Scientist: The target is the E3 ubiquitin-protein ligase CHIP from flowering plants.

Target sequence: MQFIPIKFVSGSCPSNFCHFCTLKEEGAVGREGRARRRRMAPVVASVAKQAELLRLDGNVAFKKERLGAAIDAYTEAITLCPDVAIYWTNRALCYFKRKDWARVEGDCRKAVKLDSSSVKAHYLLGLALLEKEDYAGGIKKLEKAFDLGRVSNPSGYMVEDIWQALARAKYKEWELSSSKRAWRLQKLKDACEKAIMEYNFLEDSQTGDEPKEISKDIIDQLEFLKEVFSKAAEDDSPTEIPDYLCCKISLDIFRDPVITLSGVTYERSVLLDHLQKVGKFDPVTREPLDKHQLVPNLAIKEAVRAYLKEHGWAYRMS

Starting minibinder: SSREIQELVDRLEAQLAEYQADGRDTSELQAELRKAKRERRKRWRERARRVLLNPDFTFEDAEEED

Modelled complex:
């Protein structure tokens, strides 16, 4: 909002800027007392109401798959009230349906500036960035959407969907990098095997008079080389996730681990559900337990984070 | 139905906790729980995307498919 500094003589206000004066009980300035009243309240209410009616029109058009009409309606709402985050998010949804990722990104970035707690805006932004193959940016936005969804008003299905989108992105990121590592390891292994065989061939040539055979020493070297390269690829080989990184009740890898006074760690949402539906006791130790006694287990959370960084294939199992 | 799957998951989780508290073998319960949770996740994903990918979509709209 811009208010032009007044060097006017007293008694007049630039009516082009009086959108902010329209909230006065009486009308505009000065000798226009009746006119100011007629001008002020209806104009402000009409603009905000018009924008909301356009949003509703856009929603109807969206449900009917009339994306062009929906975009036009949301765009007009934005023109009238550009500081309402929902208008930008709704237009971004239209562009999302059209797979116009650049425009989804632009509208969602504006929406998150206007409302930094919007789960939907961060989610859409994250997905758009992933479609543009910006995995680092997309993952960051999906992590924000997950954190916001978990804290503000968690429904089990919405937070789960955001996590699954994040996990798919992380798995894809790992898949790309692991393929490059595997290729580089195989090339180096092949080169080492070739060098060992060539060295053996040169030594056998010095004896000069027998058919070439692979000695036991070379076979032992090649087997040990195989072991070395197998060890080097070990972290990229899928295995079972350690039990201590998984909730004993839900069986899922921890996302929000909490520890009880008994020292047992549970997934927060699973434990809270147990306390509500089953009873106010630790599910494993059966000791009395109240939800206010739960403490975040940051050590396990960090251990999970470190494990997943080294074993990105494990995101497929989360 | 989504309600039936959630009730199954709740029962299996409660049974798992009881078996763990008693030191009993949980292998079959774990397999059943994983299967039920995969089905729930599929339905949850469908519902969540209807909420997250529609303008001003309400919680009530997502539940009418139950």
């Amino acid at each position: 909002m811009q208010f032009i500094p007044i060097k006017f003589v007293s008694g007049s206000c630039p009516s082009n800027f009086c959108h902010f004066c329209t909230l006065k009980e009486e009308g505009a300035v000065g000798r226009e007392g009746r006119a100011r009243r007629r001008r002020m309240a209806p104009v402000v209410a009409s603009v905000a109401k018009q924008a909301e009616l356009l949003r509703l029109d856009g929603n109807v058009a969206f449900k009917k798959e009339r994306l062009g009409a929906a975009i036009d309606a949301y765009t007009e709402a934005i023109t009238l009230c550009p500081d309402v985050a929902i208008y930008w998010t709704n237009r971004a949804l239209c562009y999302f349906k059209r797979k116009d990722w650049a425009r989804v990104e632009g509208d969602c970035r504006k929406a998150v500036k206007l409302d930094s707690s919007s789960v939907k805006a961060h989610y859409l932004l994250g997905l758009a960035l992933l479609e543009k193959e910006d995995y680092a940016g997309g993952i960051k936005k999906l992590e924000k959407a997950f954190d916001l969804g978990r804290v503000s008003n968690p429904s089990g299905y919405m937070v789960e969907d955001i996590w699954q989108a994040l996990a798919r992105a992380k798995y894809k990121e790992w898949e790309l990098s692991s393929s490059k590592r595997a290729w580089r390891l195989q090339k180096l292994k092949d080169a080492c095997e070739k060098a060992i065989m060539e060295y053996n061939f040169l030594e056998d040539s010095q004896t000069g008079d027998e058919p070439k055979e692979i000695s036991k020493d070379i076979i032992d070297q090649l087997e040990f080389l195989k072991e070395v390269f197998s060890k080097a690829a070990e972290d990229d080989s899928p295995t079972e996730i350690p039990d201590y990184l998984c909730c004993k009740i839900s069986l899922d890898i921890f996302r929000d681990p909490v520890i009880t006074l008994s020292g047992v760690t549970y997934e927060r949402s699973v434990l809270l559900d147990h306390l509500q539906k089953v009873g106010k006791f630790d599910p494993v130790t059966r000791e009395p337990l109240d939800k206010h006694q739960l403490v975040p287990n940051l050590a396990i959370k960090e251990a999970v984070r470190a494990y997943l960084k080294e074993h990105g294939w494990a995101y497929r199992m989360s | 139905s989504s309600r039936e799957i959630q009730e199954l998951v709740d029962r299996l989780e409660a049974q798992l906790a009881e078996y763990q508290a008693d030191g009993r073998d949980t292998s079959e319960l774990q397999a059943e729980l994983r299967k039920a949770k995969r089905e729930r996740r599929k339905r949850w994903r469908e519902r969540a995307r209807r909420v997250l990918l529609n303008p001003d979509f309400t919680f009530e709209d997502a539940e009418e498919e139950d």

Colleague: Every structure and effect here comes from computational prediction, not measurement.

Scientist: What does the binder mutation Asp56Gly do? This loop aspartate forms a salt bridge with target Arg55 and a hydrogen bond with target Asn59.

Colleague: It is predicted to be beneficial and becomes the parent sequence for further mutations. Gly56 only grazes Asn59, but binder Leu52 and Phe57 gain contact with target Lys120, and binder Leu53 with target Tyr123. Glycine's flexibility may let the loop settle closer.

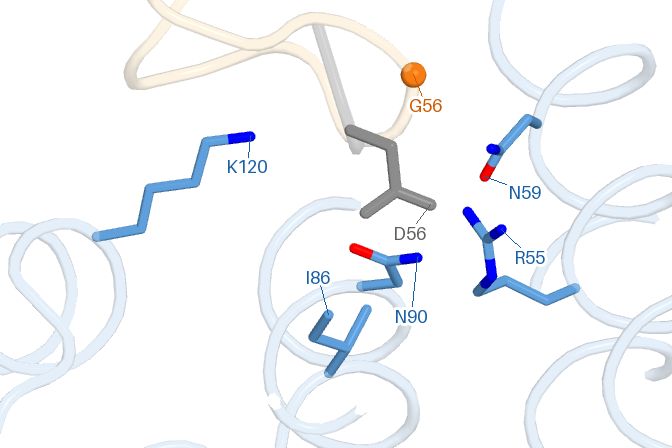
Asp56Gly near target Arg55, Asn59 and Lys120, with the old side chain gray, the new one orange and target residues blue. Dashes in these pictures mark polar contacts in a single prediction; the description keeps to bonds found in a majority of the models.

Scientist: And Asp22Asn with Trp44Arg? Asp22 pairs with target Arg286, while Trp44, in helix 2, lies against target Tyr157 and Glu160.

Colleague: The pair comes out far behind in the prediction. Asn22 has no lasting contact, Arg44 keeps only Tyr157, and binder Arg41 loses its salt bridge to Glu160. Losing the broad aromatic ring plausibly contributes.

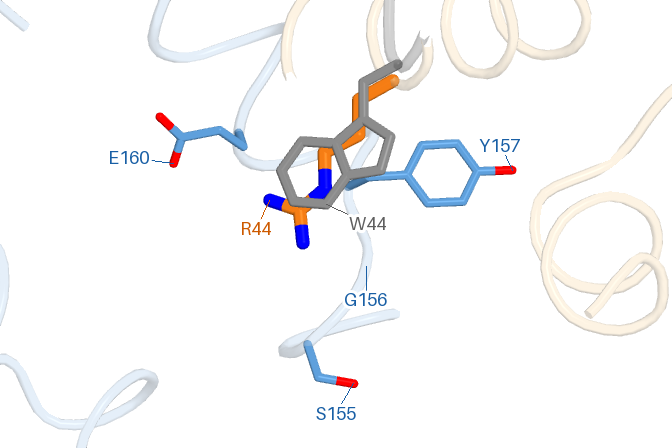
Trp44Arg beside target Tyr157 and Glu160.

Scientist: What about Asp22Trp, Arg41Asn and Arg47Met? Besides those salt bridges at 22 and 41, Arg41 touches target Gln164, and Arg47 rests on target Tyr157.

Colleague: They are predicted to be neutral, so the parent sequence stays. Trp22 finds no stable partner, Asn41 touches target Glu160, and Met47 keeps Tyr157, which binder Phe59 also reaches. Neither salt bridge seems indispensable.

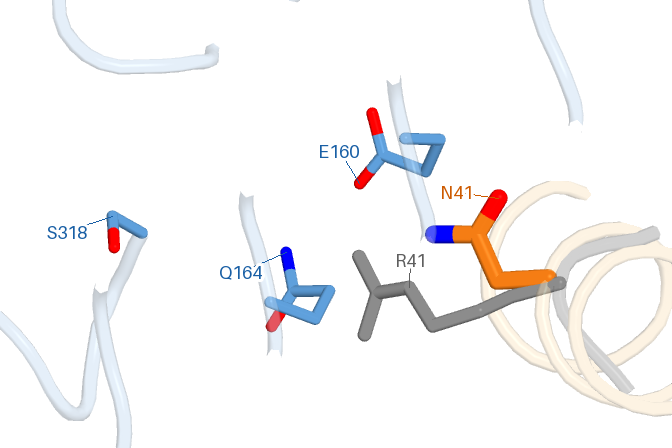
Arg41Asn near target Glu160 and Gln164.

Scientist: Take Glu13Gln, Ala21Glu and Lys37Arg. In helix 1, Glu13 touches target Ile249 near like-charged Asp273, and Ala21 touches target Val284. Lys37 bonds to target Asp252 and the Ser250 backbone.

Colleague: These are predicted to impair binding severely. Gln13 moves to target Val278, Glu21 grazes target Arg286, and Arg37 trades both bonds for the Ile249 backbone. Binder Leu16 and Ala17 lose their hydrophobic contacts, suggesting that helix 1 shifts.

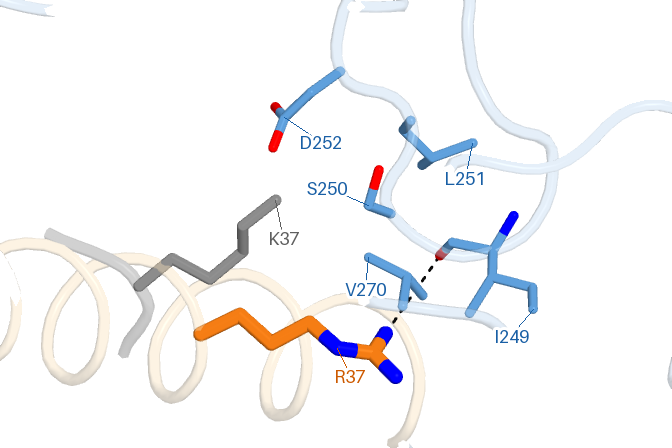
Lys37Arg near target Ile249, Ser250 and Asp252.

Scientist: How do Val51Glu, Pro55Leu and Phe59Arg fare? Val51's backbone bonds to target Lys120, Pro55 nestles against target Phe62, Asn90 and Leu93, and Phe59 touches target Ser152.

Colleague: They are predicted to be strongly deleterious, with no reliable placement of the binder. Adding charges at nonpolar positions or removing the rigid proline could each be responsible.

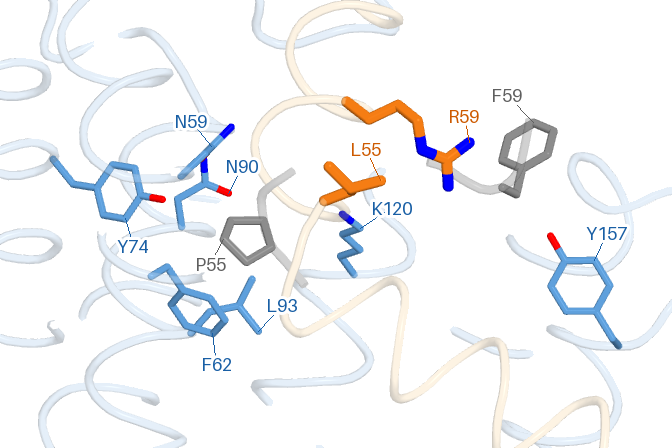
Pro55Leu and Phe59Arg, overlaid on the parent sequence's pose, with target Phe62, Leu93 and Tyr157.

Scientist: Suppose Trp44Arg accompanies Phe57Asp. Trp44 covers target Tyr157 and Glu160, and Phe57's backbone bonds to target Lys120.

Colleague: The prediction puts this far behind. Arg44 retains just Tyr157, Asp57 only brushes target Lys63 and Lys120, and binder residues 20 to 22 lose contacts. Trp44Arg is a suspect again, though it has not appeared alone.

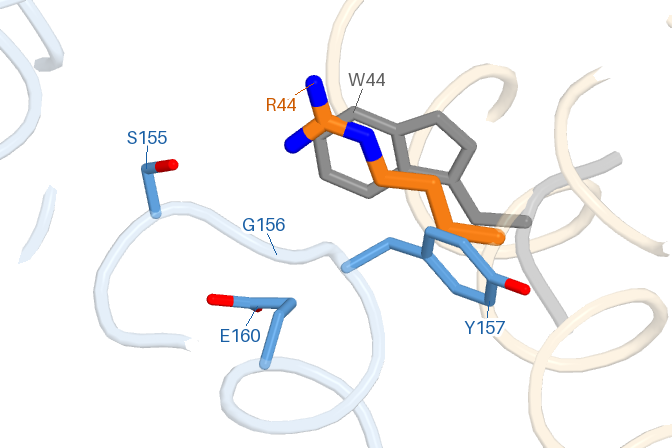
Trp44Arg with target Gly156, Tyr157 and Glu160.

Scientist: What of Glu13Ala, Arg41Ile and Val51Arg? The original residues meet target Ile249, Glu160 and Gln164, and Lys120, respectively.

Colleague: Predicted binding is greatly impaired, and the binder's position becomes uncertain. Arg51 could clash with or repel Lys120, but the three effects cannot be separated.

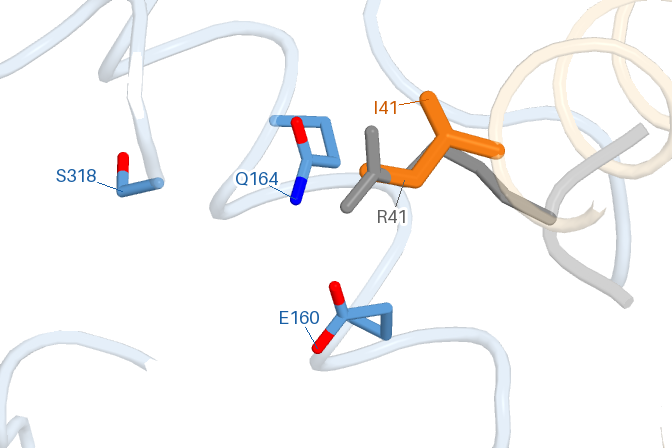
Arg41Ile near target Glu160 and Gln164.

Scientist: And Lys37Arg with Val51Ala? Lys37 holds target Ser250 and Asp252, while Val51 bonds to target Lys120.

Colleague: That also comes out far behind in the prediction. Ala51 preserves its backbone bond, but Arg37 again switches to the backbone of target Ile249, and binder Ala17, Gln20 and Ala21 lose contacts. The bulkier arginine may displace helix 1, although the smaller alanine could matter too.

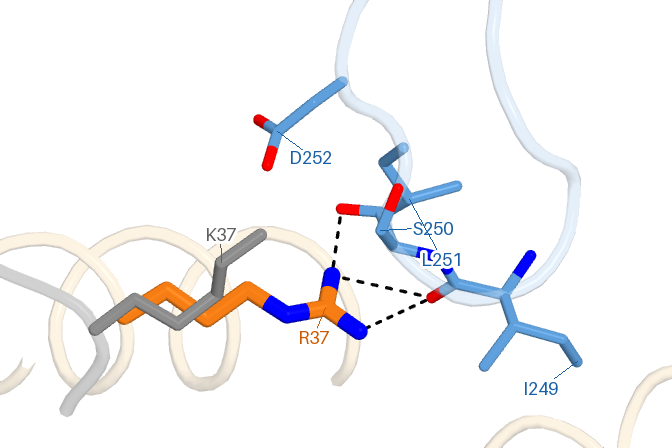
Lys37Arg beside target Ile249, Ser250, Leu251 and Asp252.

Scientist: Consider Glu18Asp, Arg47Leu and Phe57His. Glu18 skims target Arg286, Arg47 lies on target Tyr157, and Phe57 bonds to target Lys120.

Colleague: The predicted effect is neutral, and none is kept. Asp18 gains a salt bridge to Arg286, while Leu47 and His57 preserve the old contacts. Position 47 apparently needs no charge to sit against tyrosine.

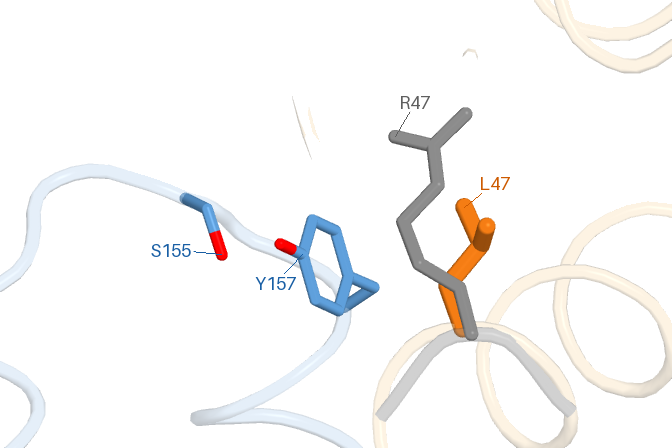
Arg47Leu near target Ser155 and Tyr157.

Scientist: What does Arg41Thr do alone? The arginine pairs with target Glu160 and touches Gln164.

Colleague: It is predicted to be deleterious. Thr41 touches both without the salt bridge, while binder Arg45 gains one with target Asp161. Since the neutral Asn41 variant also lacks the Glu160 bridge, the contacts don't fully explain this.

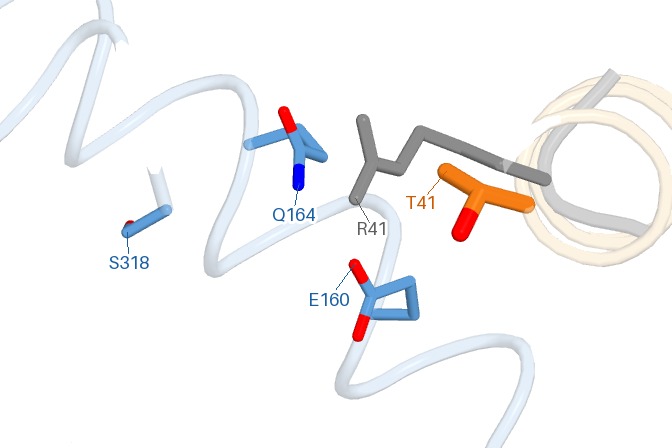
Arg41Thr near target Glu160 and Gln164.

Scientist: How about Asp10Leu with Glu13Arg? Both acids sit near target Asp273. Asp10 also pairs with target Lys277, and Glu13 touches target Ile249.

Colleague: This round is predicted to improve binding and supplies the new parent sequence. Leu10 rests against Asp273 and Lys277. Arg13 contacts Ile249 and target Val270 and forms a salt bridge with Asp273, which also gains a hydrogen bond from binder Gln6. Replacing repulsion with attraction probably outweighs the salt bridges lost at binder positions 10 and 22.

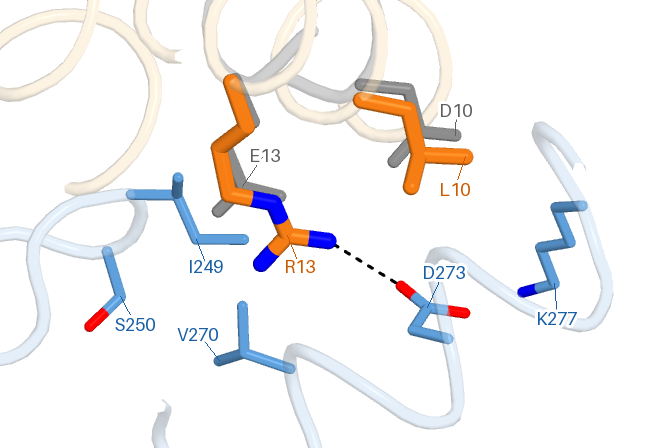
Glu13Arg and Asp10Leu with target Ile249, Val270, Asp273 and Lys277.

Scientist: And Phe59Val with Ala62Asn, in helix 3? Phe59 now lies against target Asn153 and Met158, and Ala62 grazes target Tyr157.

Colleague: They are predicted to be highly deleterious, leaving no dependable bound arrangement. Both new residues favor helices less than the old ones, which might unsettle this segment.

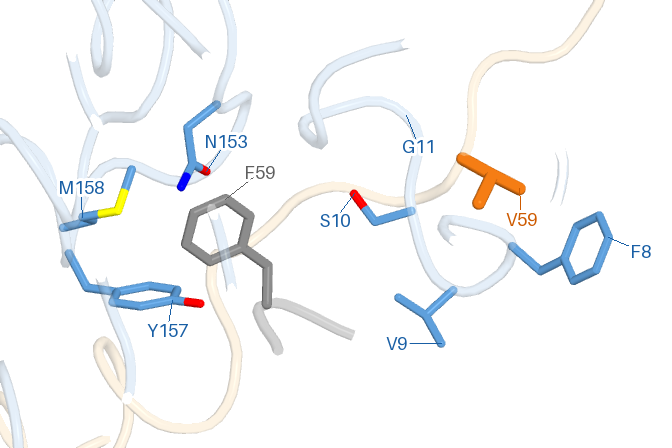
Phe59Val, overlaid on the parent sequence's pose, near target Asn153, Tyr157 and Met158.

Scientist: What happens with Ala21Gly, Arg47Leu and Phe59Pro? Ala21 brushes target Val284, Arg47 touches target Tyr157, and Phe59 meets target Asn153 and Met158.

Colleague: They come out ahead in the prediction, and all join the parent sequence. Gly21 and Leu47 keep the old contacts, and Pro59's backbone bonds to Tyr157. Binder Pro55 gains target Tyr74, while binder Leu52 and Phe57 release target Lys120. Proline often suits the start of a helix and may reposition the loop, though no mutation earns the credit alone.

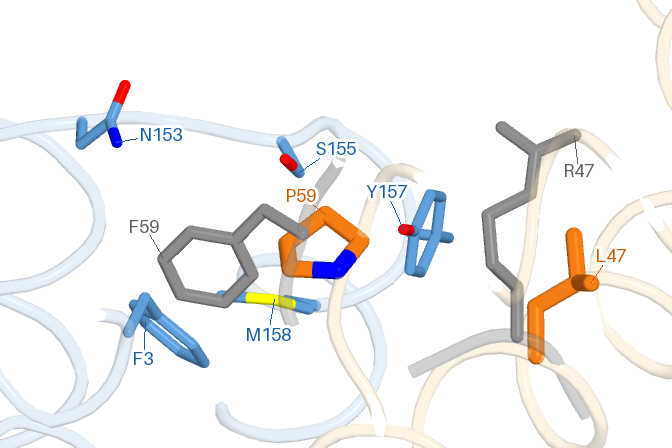
Phe59Pro and Arg47Leu with target Asn153, Tyr157 and Met158.

Scientist: What about Gln30Lys and Trp44Tyr? Gln30 touches target Leu251, and Trp44 spans target Gly156, Tyr157 and Glu160.

Colleague: They are predicted to be neutral and aren't carried forward. Lys30 keeps Leu251, and Tyr44 keeps Tyr157 and Glu160, although binder Pro59 loses its backbone bond. Another aromatic ring seems adequate at 44.

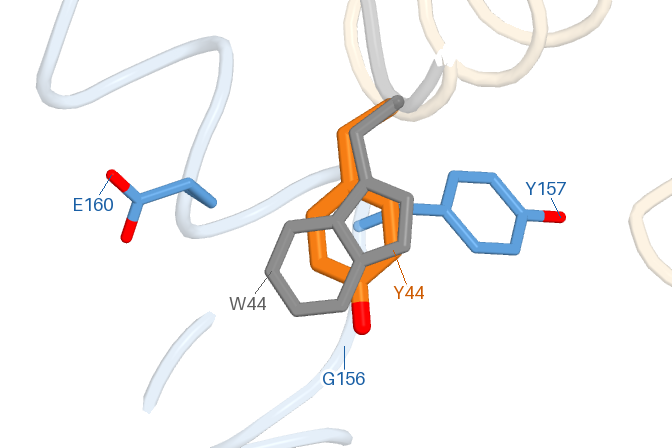
Trp44Tyr beside target Gly156, Tyr157 and Glu160.

Scientist: And Pro55Glu? The loop proline sits among target Asn59, Phe62, Tyr74, Asn90 and Leu93.

Colleague: By itself it is predicted to impair binding drastically, with no trustworthy pose. A charge likely suits this partly hydrophobic pocket poorly. The Leu55 variant also falls far behind, albeit with other mutations, so proline's shape may matter too.

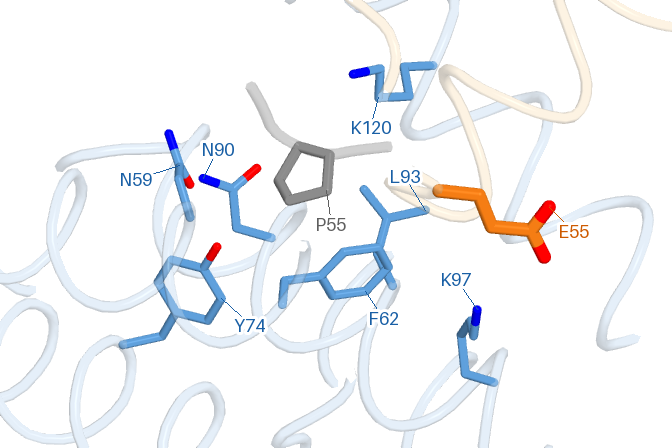
Pro55Glu, overlaid on the parent sequence's pose, among target Asn59, Phe62, Tyr74, Asn90 and Leu93.

Scientist: Which design is best overall?

Colleague: The one carrying Asp10Leu, Glu13Arg, Ala21Gly, Arg47Leu, Asp56Gly and Phe59Pro. It comes out far ahead of the start, with a confidently predicted interface.

Its sequence is: SSREIQELVLRLRAQLAEYQGDGRDTSELQAELRKAKRERRKRWRELARRVLLNPGFTPEDAEEED

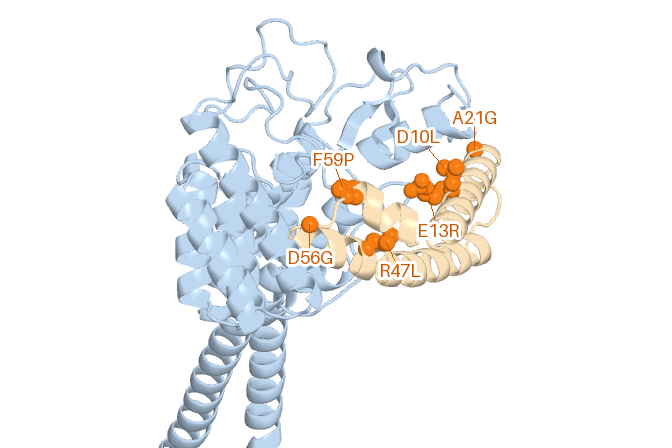
The whole final complex, with the target pale blue, the binder pale orange and side chains that differ from the start as orange spheres.

Scientist: What does this target want from a binder?

Colleague: Around target Asp273, the predictions favor binder Leu10 and Arg13 over two acids. Nonpolar binder Leu16, Ala17 and Leu33 cover target Ile249, Leu251 and Pro283, while binder Lys37 holds target Ser250 and Asp252.

Around target Tyr157, they favor an aromatic at binder position 44, accept leucine at 47, and prefer arginine to threonine at 41. Binder Val51, Leu52 and Leu53 supply hydrophobic contact, leading into Pro55 in its pocket, a flexible Gly56 and Pro59.

The clearest thing to avoid is glutamate at binder position 55. Arginine at 37 or 44 and charges at 51 also look unfavorable, though that evidence comes only from combined mutations.